A binder for this methyltransferase type 11 domain-containing protein from Actinomycetes faces a mixed surface. Aromatic and aliphatic side chains, which favor burial, sit among arginines and glutamines, which need polar partners when water is displaced. An 86-residue helical minibinder has to accommodate both.

Target sequence: MENALFDERLAQFQQWQKTPWGRLRYSVVEANVARHLGDRPLRVLDVAGGNGRDAVPIAARGHHVTVLDSAPVSLAMAQRLAADEGVAERIEIREGDAHDVPELFAGQEFDLLLCHNLLQYVADPAVVIRGLVKVLKPGGSLSVVGPNAYAVPLEAAVREFDLDAALRAVTARTKQVPVYGRDVAVLTADQIGADLRDSGLEIVGHYGVINICNVIADNDVKSDPEFFARLEKLELALADRMPYPLTARNFHLVGQRPG

Starting binder: GAAPEENLKQYRKHQKRLLELDAQDEVTKKDVAEAKKLLDKAYKAIMAWFEAENKKPNPDGDEPDDAQNAYFELMSTYLKLEARAQ

Here is the predicted structure of the unmutated complex.
């Protein structure tokens, strides 16, 4: 890996991720997951964990996290983040595809699996979920975060001021991902929840990720530390309080395998 | 400068050409030099798109992470191609 070029260009992308609103979704996800971490160190698998932004906060809480990703460069980012945050000894990286999890970890069982922002990219989420459950300990949990179809009409109407796009979004089955030039499935908690139950899990958590920040257009207001502290408190209060998760930008489900 | 859609179009053009070079059975030093130019052009295009997206109201979508991941996957491809020419 060309370290100097890699470091230079990574810093440029990360500068934009340093805004309070750029970090907020990861803080909310961490708070939701933390409700399920308990008091003892856990063995955690972060499936398609990317650059470690979900894994590292969990490791900082004292847990051992294996980050699985098919992209070596993403794993390199995860290692650098883990080192920067002082948790390198609690982060293990593993190169592999999410569909191969039962083969990669045969004979290993995890207390918690993270499957965040992956399932919109796979042909059949149920297949991936069934495979993940095979490496989950009895009593262990599977955390799923995905793009919420029910948020899309509001975002189009409020952010884009485009009521025709909002109307089309009511029945849309896909959304465009501009960078990749492809459509991905829009998902719902109902669909993924059914897949989790069909795999033998009980839904023990249903949260949202970002209800308000994603519709506040004024970035200068969000840059004010006092305003943003109030916004974060509000987002956390909405995240675990029905019915607000139903229209959050992302849904967040936690399924638990029977003990 | 250019419209955000044009920046992504340019990014994908350079990405496609770099991937074509990587798909060759044999890689020359001339190919590596071309791939490096393509990587630099892809960087400029996706950063221009990213800067425009970041100026929109509510820039907290997934687009920053998508841009970062896509570009660094392309950088990883370039580094592997560079190593094959050795």
């Amino acid at each position: 890996m060309e370290n100097a070029l890699f470091d230079e260009r990574l810093a440029q992308f990360q500068q934009w991720q340093k805004t309070p609103w750029g970090r907020l979704r990861y803080s909310v996800v961490e708070a939701n997951v933390a409700r399920h971490l308990g008091d003892r160190p856990l063995r955690v698998l972060d499936v398609a964990g990317g650059n470690g932004r979900d894994a590292v906060p969990i490791a900082a809480r004292g847990h051992h996290v294996t980050v699985l990703d098919s992209a070596p460069v993403s794993l390199a980012m995860a290692q650098r983040l883990a080192a920067d945050e002082g948790v390198a000894e609690r982060i293990e990286i593993r190169e592999g595809d999410a569909h191969d999890v039962p083969e990669l970890f045969a004979g290993q069982e995890f207390d918690l699996l993270l499957c965040h922002n992956l399932l919109q990219y796979v042909a059949d989420p149920a297949v991936v979920i069934r495979g993940l459950v095979k490496v989950l300990k009895p009593g262990g949990s599977l955390s799923v975060v995905g793009p919420n179809a029910y948020a899309v009409p509001l975002e189009a109407a409020v952010r884009e001021f485009d009521l025709d796009a909002a109307l089309r979004a009511v029945t849309a089955r896909t959304k465009q991902v501009p960078v990749y030039g492809r459509d991905v499935a829009v998902l719902t908690a109902d669909q993924i929840g059914a897949d989790l139950r069909d795999s033998g899990l009980e839904i023990v958590g249903h949260y949202g990720v970002i209800n308000i920040c994603n519709v506040i257009a004024d970035n200068d207001v969000k840059s004010d530390p006092e305003f943003f502290a109030r916004l974060e408190k509000l987002e956390l209060a909405l995240a675990d309080r029905m019915p607000y998760p139903l229209t959050a930008r992302n849904f967040h489900l936690v399924g638990q395998r029977p003990g | 400068g250019a419209a955000p859609e044009e920046n992504l179009k340019q990014y994908r053009k350079h990405q496609k050409r770099l991937l074509e070079l990587d798909a060759q059975d044999e890689v020359t030093k001339k190919d590596v030099a071309e791939a490096k130019k393509l990587l630099d052009k892809a960087y400029k295009a996706i950063m221009a798109w990213f800067e425009a997206e970041n100026k929109k109201p509510n820039p907290d979508g997934d687009e920053p992470d998508d841009a970062q991941n896509a570009y660094f996957e392309l950088m990883s491809t370039y580094l592997k191609l560079e190593a094959r020419a050795q």

All structures here are computed, and so is every judgment of whether a mutation strengthens, weakens or preserves binding.

## Position 62

The binder with aspartate 62 to glutamate should bind about as avidly as the running best, which for now is the starting design. At the start of helix 3, the aspartate only grazes target Arg25 and Arg249. Glutamate reaches target Pro147 and forms a salt bridge with Lys175, but lost contacts elsewhere may offset this. The mutation is not kept.

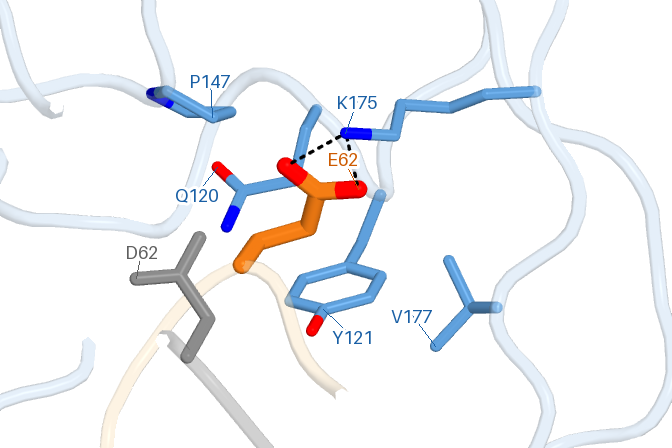
Aspartate 62 to glutamate near target Pro147 and Lys175, with the old binder laid onto the new pose (old side chain gray, new orange, target residues blue). These views use one predicted model apiece and draw its polar contacts as dashes; the text goes by what most predictions agree on, which may be fewer bonds.

## Position 65

Should aspartate 65 become threonine, predicted recognition deteriorates sharply. This helix 3 aspartate hydrogen-bonds to target Gln17 and Tyr26 and pairs with Arg25 and Arg53. The variant cannot be placed reliably, plausibly because neutral, branched threonine cannot sustain that network.

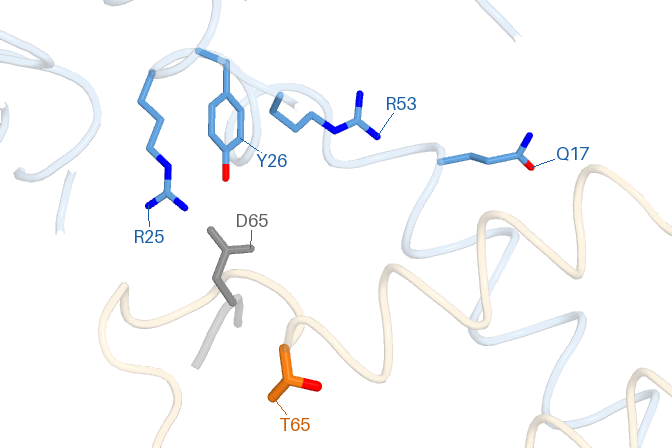
Aspartate 65 to threonine, with target Gln17, Arg25, Tyr26 and Arg53.

## Position 39

The leucine 39 to arginine variant loses predicted affinity. In helix 2, leucine only brushes target Arg9, whereas arginine forms a salt bridge with target Glu2. Farther along that helix, binder Met47, Phe50 and Glu51 lose contact with target Trp16, which may cost more than the charge pair returns.

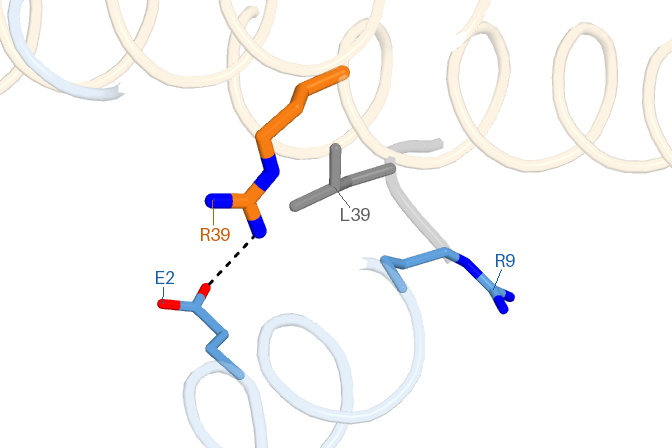
Leucine 39 to arginine, with target Glu2 and Arg9.

## Position 39 again

The leucine 39 to methionine mutant should bind much as the running best does. Methionine makes only glancing contact with target Leu5 and Arg9, so one loosely engaged nonpolar side chain appears to stand in for another. Leucine stays.

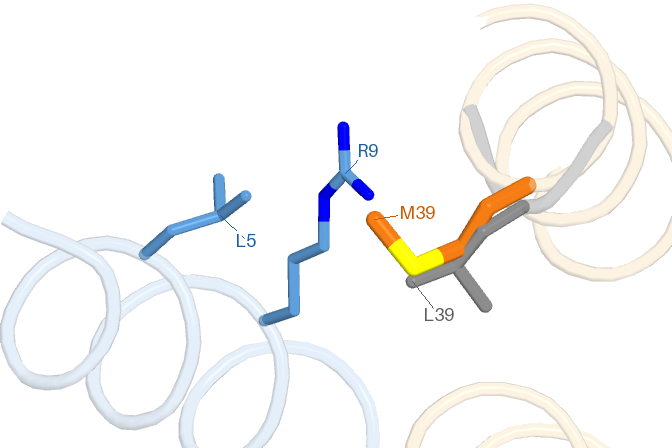
Leucine 39 to methionine, with target Leu5 and Arg9.

## Position 8

Change leucine 8 to tyrosine and the design ends up a far weaker binder in the prediction. From helix 1, leucine rests against target Pro178 and Val179. No dependable binding geometry emerges with tyrosine, whose rigid ring may be too bulky for this spot.

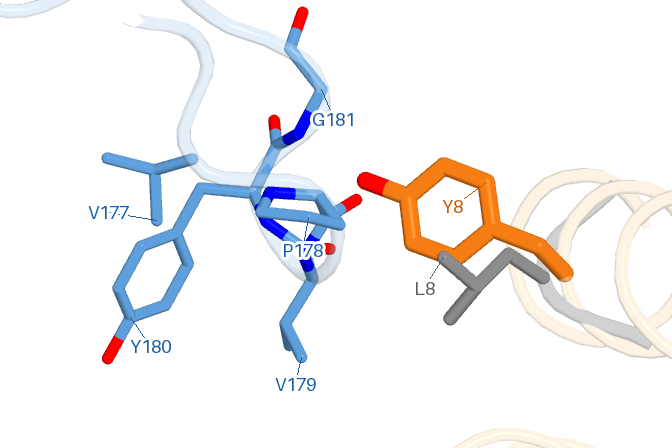
Leucine 8 to tyrosine near target Pro178 and Val179, with the variant laid onto the earlier design's pose.

## Position 71

The binder with tyrosine 71 to phenylalanine should bind more avidly than the running best. This helix 3 tyrosine lies against target Arg9 and Phe13 and hydrogen-bonds to the arginine. Phenylalanine keeps only the Phe13 contact, while binder Leu39 meets target Phe6 and binder Asp66 gains a hydrogen bond to target Tyr121. The hydroxyl may not have repaid the cost of shedding its water. This variant becomes the running best.

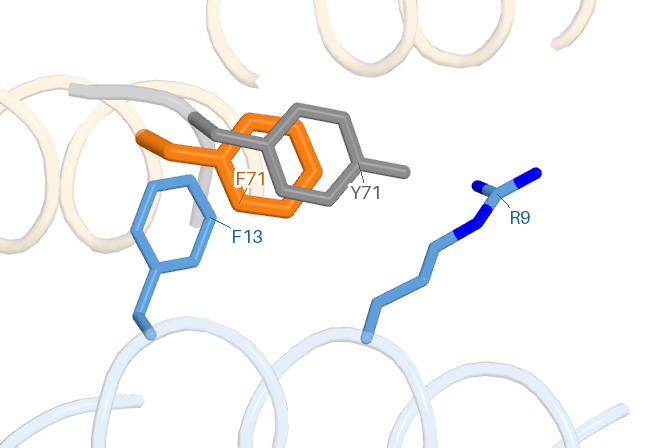
Tyrosine 71 to phenylalanine, with target Arg9 and Phe13.

## Position 5

If glutamate 5 becomes aspartate, recognition is expected to continue essentially unaltered. Neither residue makes lasting target contact from the binder's N-terminal loop, and the charge is the same. The mutation is set aside.

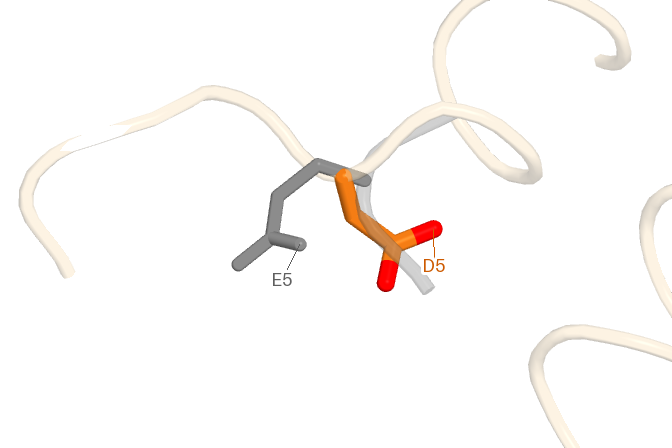
Glutamate 5 to aspartate, with no target residue close enough to draw.

## Position 58

The asparagine 58 to tryptophan variant loses much of its predicted affinity. In the loop between helices 2 and 3, asparagine hydrogen-bonds to the backbone of target Cys213, while its own backbone bonds to target Arg159. The variant has no credible bound arrangement, suggesting that a large indole does not fit this polar contact.

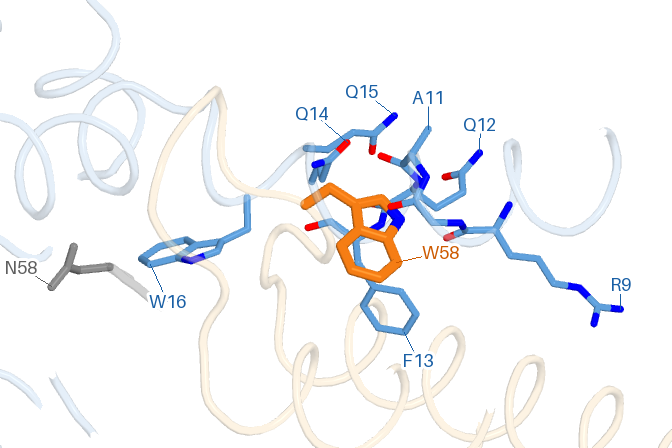
Asparagine 58 to tryptophan, with the variant laid onto the earlier design's pose and target residues Arg9 through Trp16 drawn.

## Positions 43, 67 and 76

The mutant combining tyrosine 43 to phenylalanine, alanine 67 to serine and serine 76 to glycine should bind less avidly than the running best. In helix 2, Phe43 retains target Arg9 and Phe13 and adds Gln12. Position 67 stays marginal to the interface. Glycine 76 gives up serine's packing against target Ala71 and Pro72 and its hydrogen bond to the Val73 backbone, and may also loosen helix 3. That is a plausible cause, though no mutation is isolated.

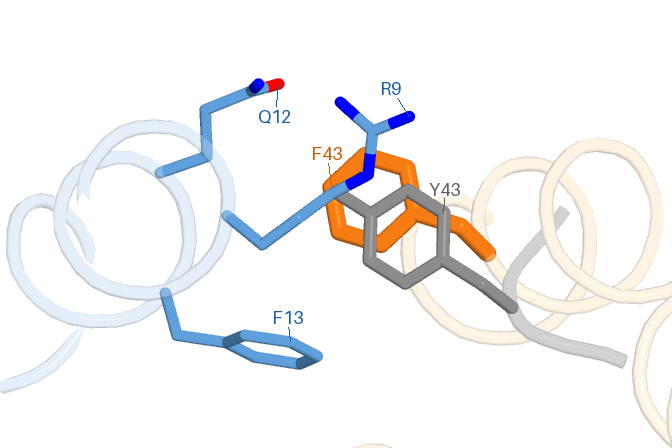
Tyrosine 43 to phenylalanine, with target Arg9, Gln12 and Phe13.

## Positions 12, 43 and 75

Swap in arginine 12 to alanine, tyrosine 43 to phenylalanine and methionine 75 to leucine, and the modelled binder ends up much weaker. Alanine loses the helix 1 arginine's hydrogen bond to the target Pro178 backbone and its contact with Gly181. Binder Phe43 leaves target Phe13, and binder Leu75 trades target Leu10 for Leu5. Any of these could contribute.

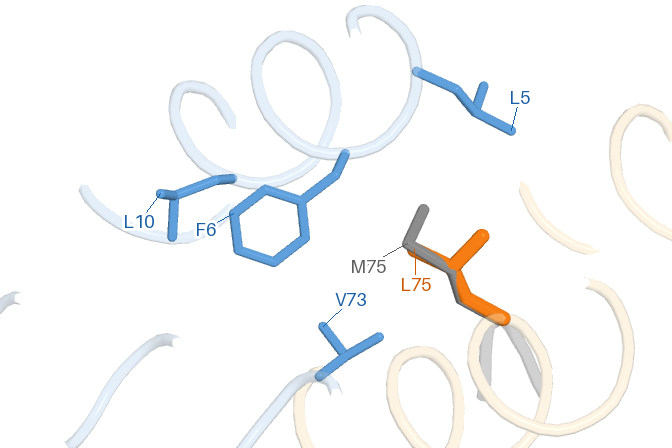
Methionine 75 to leucine, with target Leu5, Phe6, Leu10 and Val73.

## Positions 40, 59 and 70

The binder with aspartate 40 to asparagine, proline 59 to alanine and alanine 70 to leucine should bind far less avidly than the running best. It cannot be positioned with confidence. Asparagine removes the charge that pairs with target Arg9, alanine may relax the loop near target Trp21 and Asn219, and leucine could crowd target Tyr180. These effects cannot be separated.

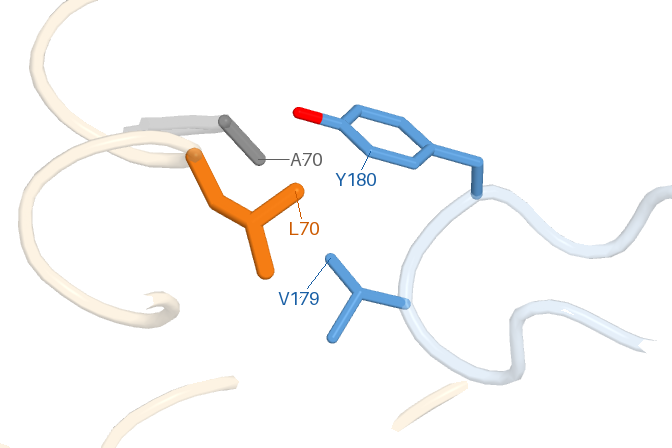
Alanine 70 to leucine near target Val179 and Tyr180, with the variant laid onto the earlier design's pose.

## Position 64

Should proline 64 become methionine, predicted recognition improves. Both residues contact target Trp16 from early in helix 3, but flexible methionine may fit the indole better, and it frees the backbone from proline's ring. Nearby, binder Asp60 gains a salt bridge with target Arg249. The mutation joins Phe71 in the running best.

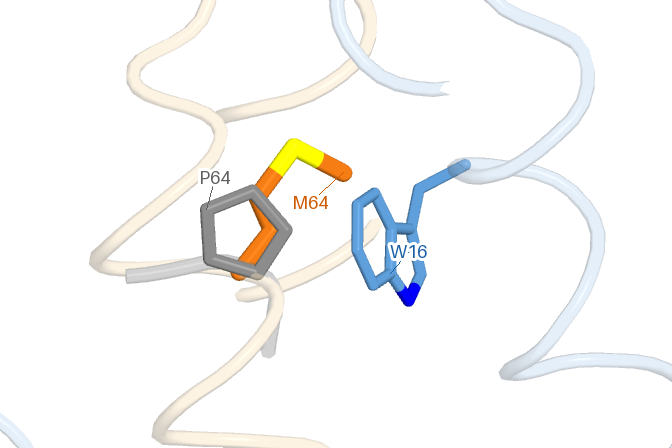
Proline 64 to methionine, with target Trp16.

## Positions 54, 58 and 79

The variant with asparagine 54 to histidine, asparagine 58 to serine and leucine 79 to lysine loses predicted affinity. Histidine sits more closely against target Thr19. Serine still hydrogen-bonds to target Arg159 and the Asn214 backbone but no longer packs against Asn214 or Ala217. Lysine keeps leucine's contact with target Phe6, though it brings charge near a nonpolar ring. The contacts single out no culprit.

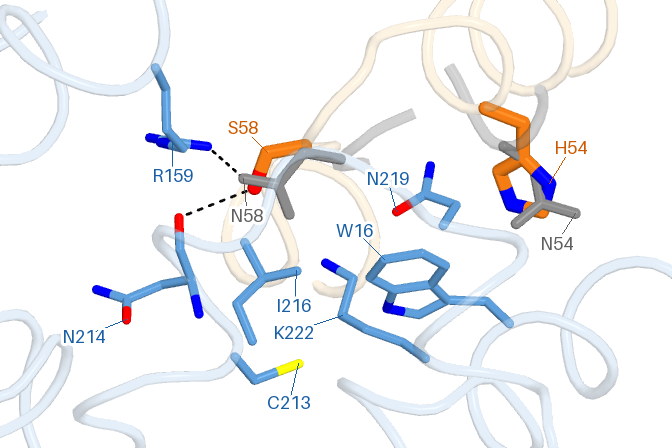
Asparagine 58 to serine and asparagine 54 to histidine, with target residues including Trp16, Arg159 and Asn214.

## Position 80

The lysine 80 to histidine mutant should bind about as well as the running best. Late in helix 3, lysine touches target Pro72 and pairs with Glu95, while histidine holds no persistent contact. This peripheral salt bridge seems to contribute little. Lysine stays.

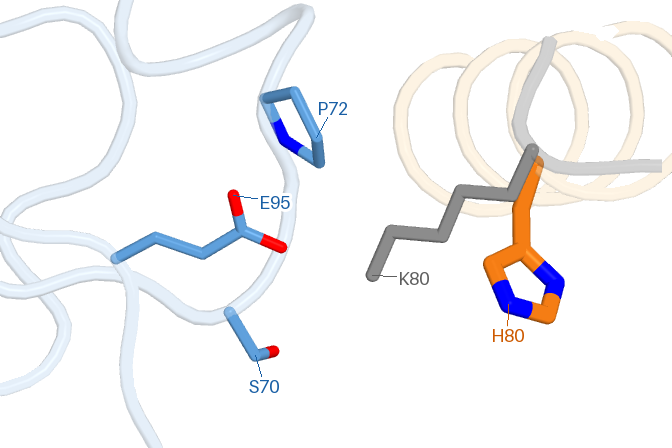
Lysine 80 to histidine, with target Ser70, Pro72 and Glu95.

## Positions 4, 5 and 62

Introduce proline 4 to aspartate, glutamate 5 to aspartate and aspartate 62 to glutamate, and the design ends up a stronger predicted binder. Positions 4 and 5 remain clear of the target, but binder Ala2 and Ala3 now touch target Pro178 and Gln176. Binder Glu62 keeps the salt bridge that aspartate now makes with target Arg249 and also reaches Trp21. The mutations at 5 and 62 were each neutral in earlier backgrounds, so the gain could come from position 4, the combination or the changed context. All three are carried forward.

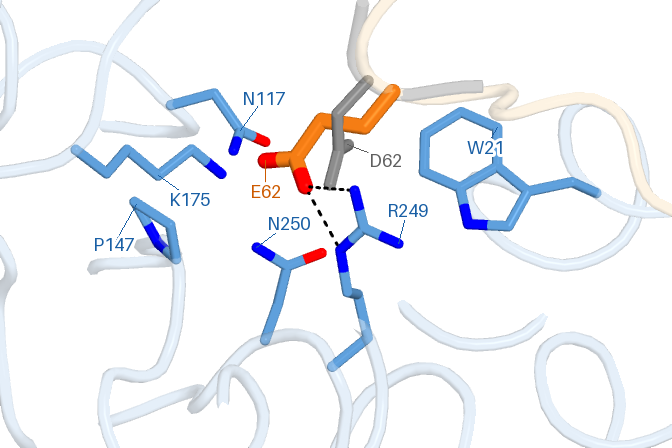
Aspartate 62 to glutamate, with target residues including Trp21, Lys175 and Arg249.

## Position 68

The binder with glutamine 68 to leucine should bind about as avidly as the running best. From the middle of helix 3, leucine preserves the contact with target Phe13 but drops the hydrogen bond to Gln17, which appears dispensable. Glutamine stays.

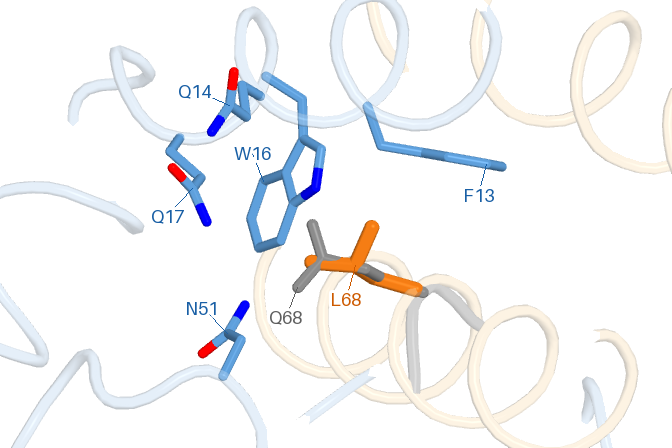
Glutamine 68 to leucine, with target residues including Phe13 and Gln17.

## Position 68 again

If glutamine 68 becomes methionine, predicted recognition remains about the same. Methionine lies against both target Phe13 and Gln17 without the hydrogen bond. As with leucine, covering the phenyl ring seems sufficient, and the running best is unchanged.

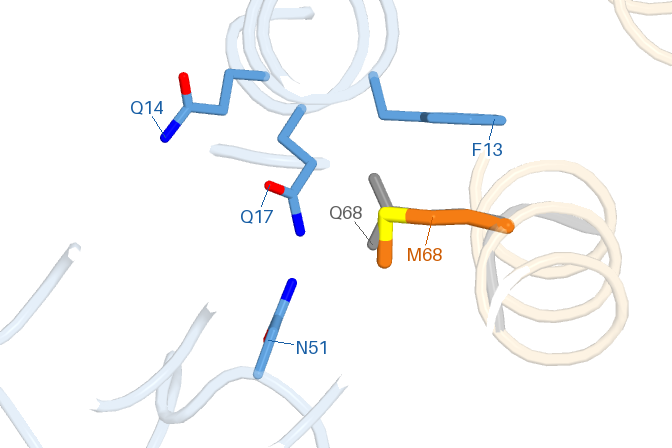
Glutamine 68 to methionine, with target residues including Phe13 and Gln17.

## What this target wants

The best design carries proline 4 to aspartate, glutamate 5 to aspartate, aspartate 62 to glutamate, proline 64 to methionine and tyrosine 71 to phenylalanine. It is predicted to bind far better than the start, with a confidently modelled interface.

Final binder: GAADDENLKQYRKHQKRLLELDAQDEVTKKDVAEAKKLLDKAYKAIMAWFEAENKKPNPDGEEMDDAQNAFFELMSTYLKLEARAQ

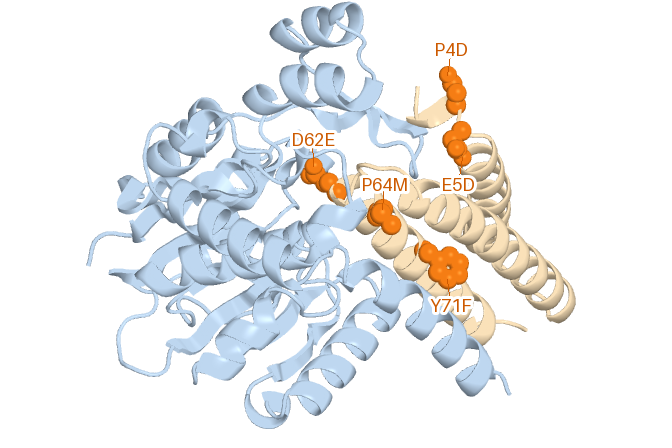
The final complex, with the target pale blue, the binder pale orange and side chains that differ from the start as orange spheres.

The predictions favor nonpolar cover for the target's aromatic residues. Binder Phe71 and Met64, each an improvement on its own, meet target Phe13 and Trp16. Binder Tyr43, Met47, Phe50 and Phe72 fill out that surface, while Met75 and Leu79 cover target Phe6. Against target Pro178 and Val179, binder position 8 does much better with leucine than tyrosine.

Around this core, the predictions favor aspartate at binder position 65, near target Tyr26, and asparagine at 58, beside the target backbone. Binder Asp60 and Glu62 complement target Arg249. Binder Arg12, Asp40, Ala70 and Ser76 are sensible to retain, although they were changed only in groups. Binder positions 5, 68 and 80 tolerate the substitutions tried.

The models argue against bulky rings at binder positions 8 and 58, threonine at 65 and arginine at 39. A new salt bridge or hydrogen bond is no guarantee of better predicted binding, especially if packing against the target's aromatic residues is lost along the way.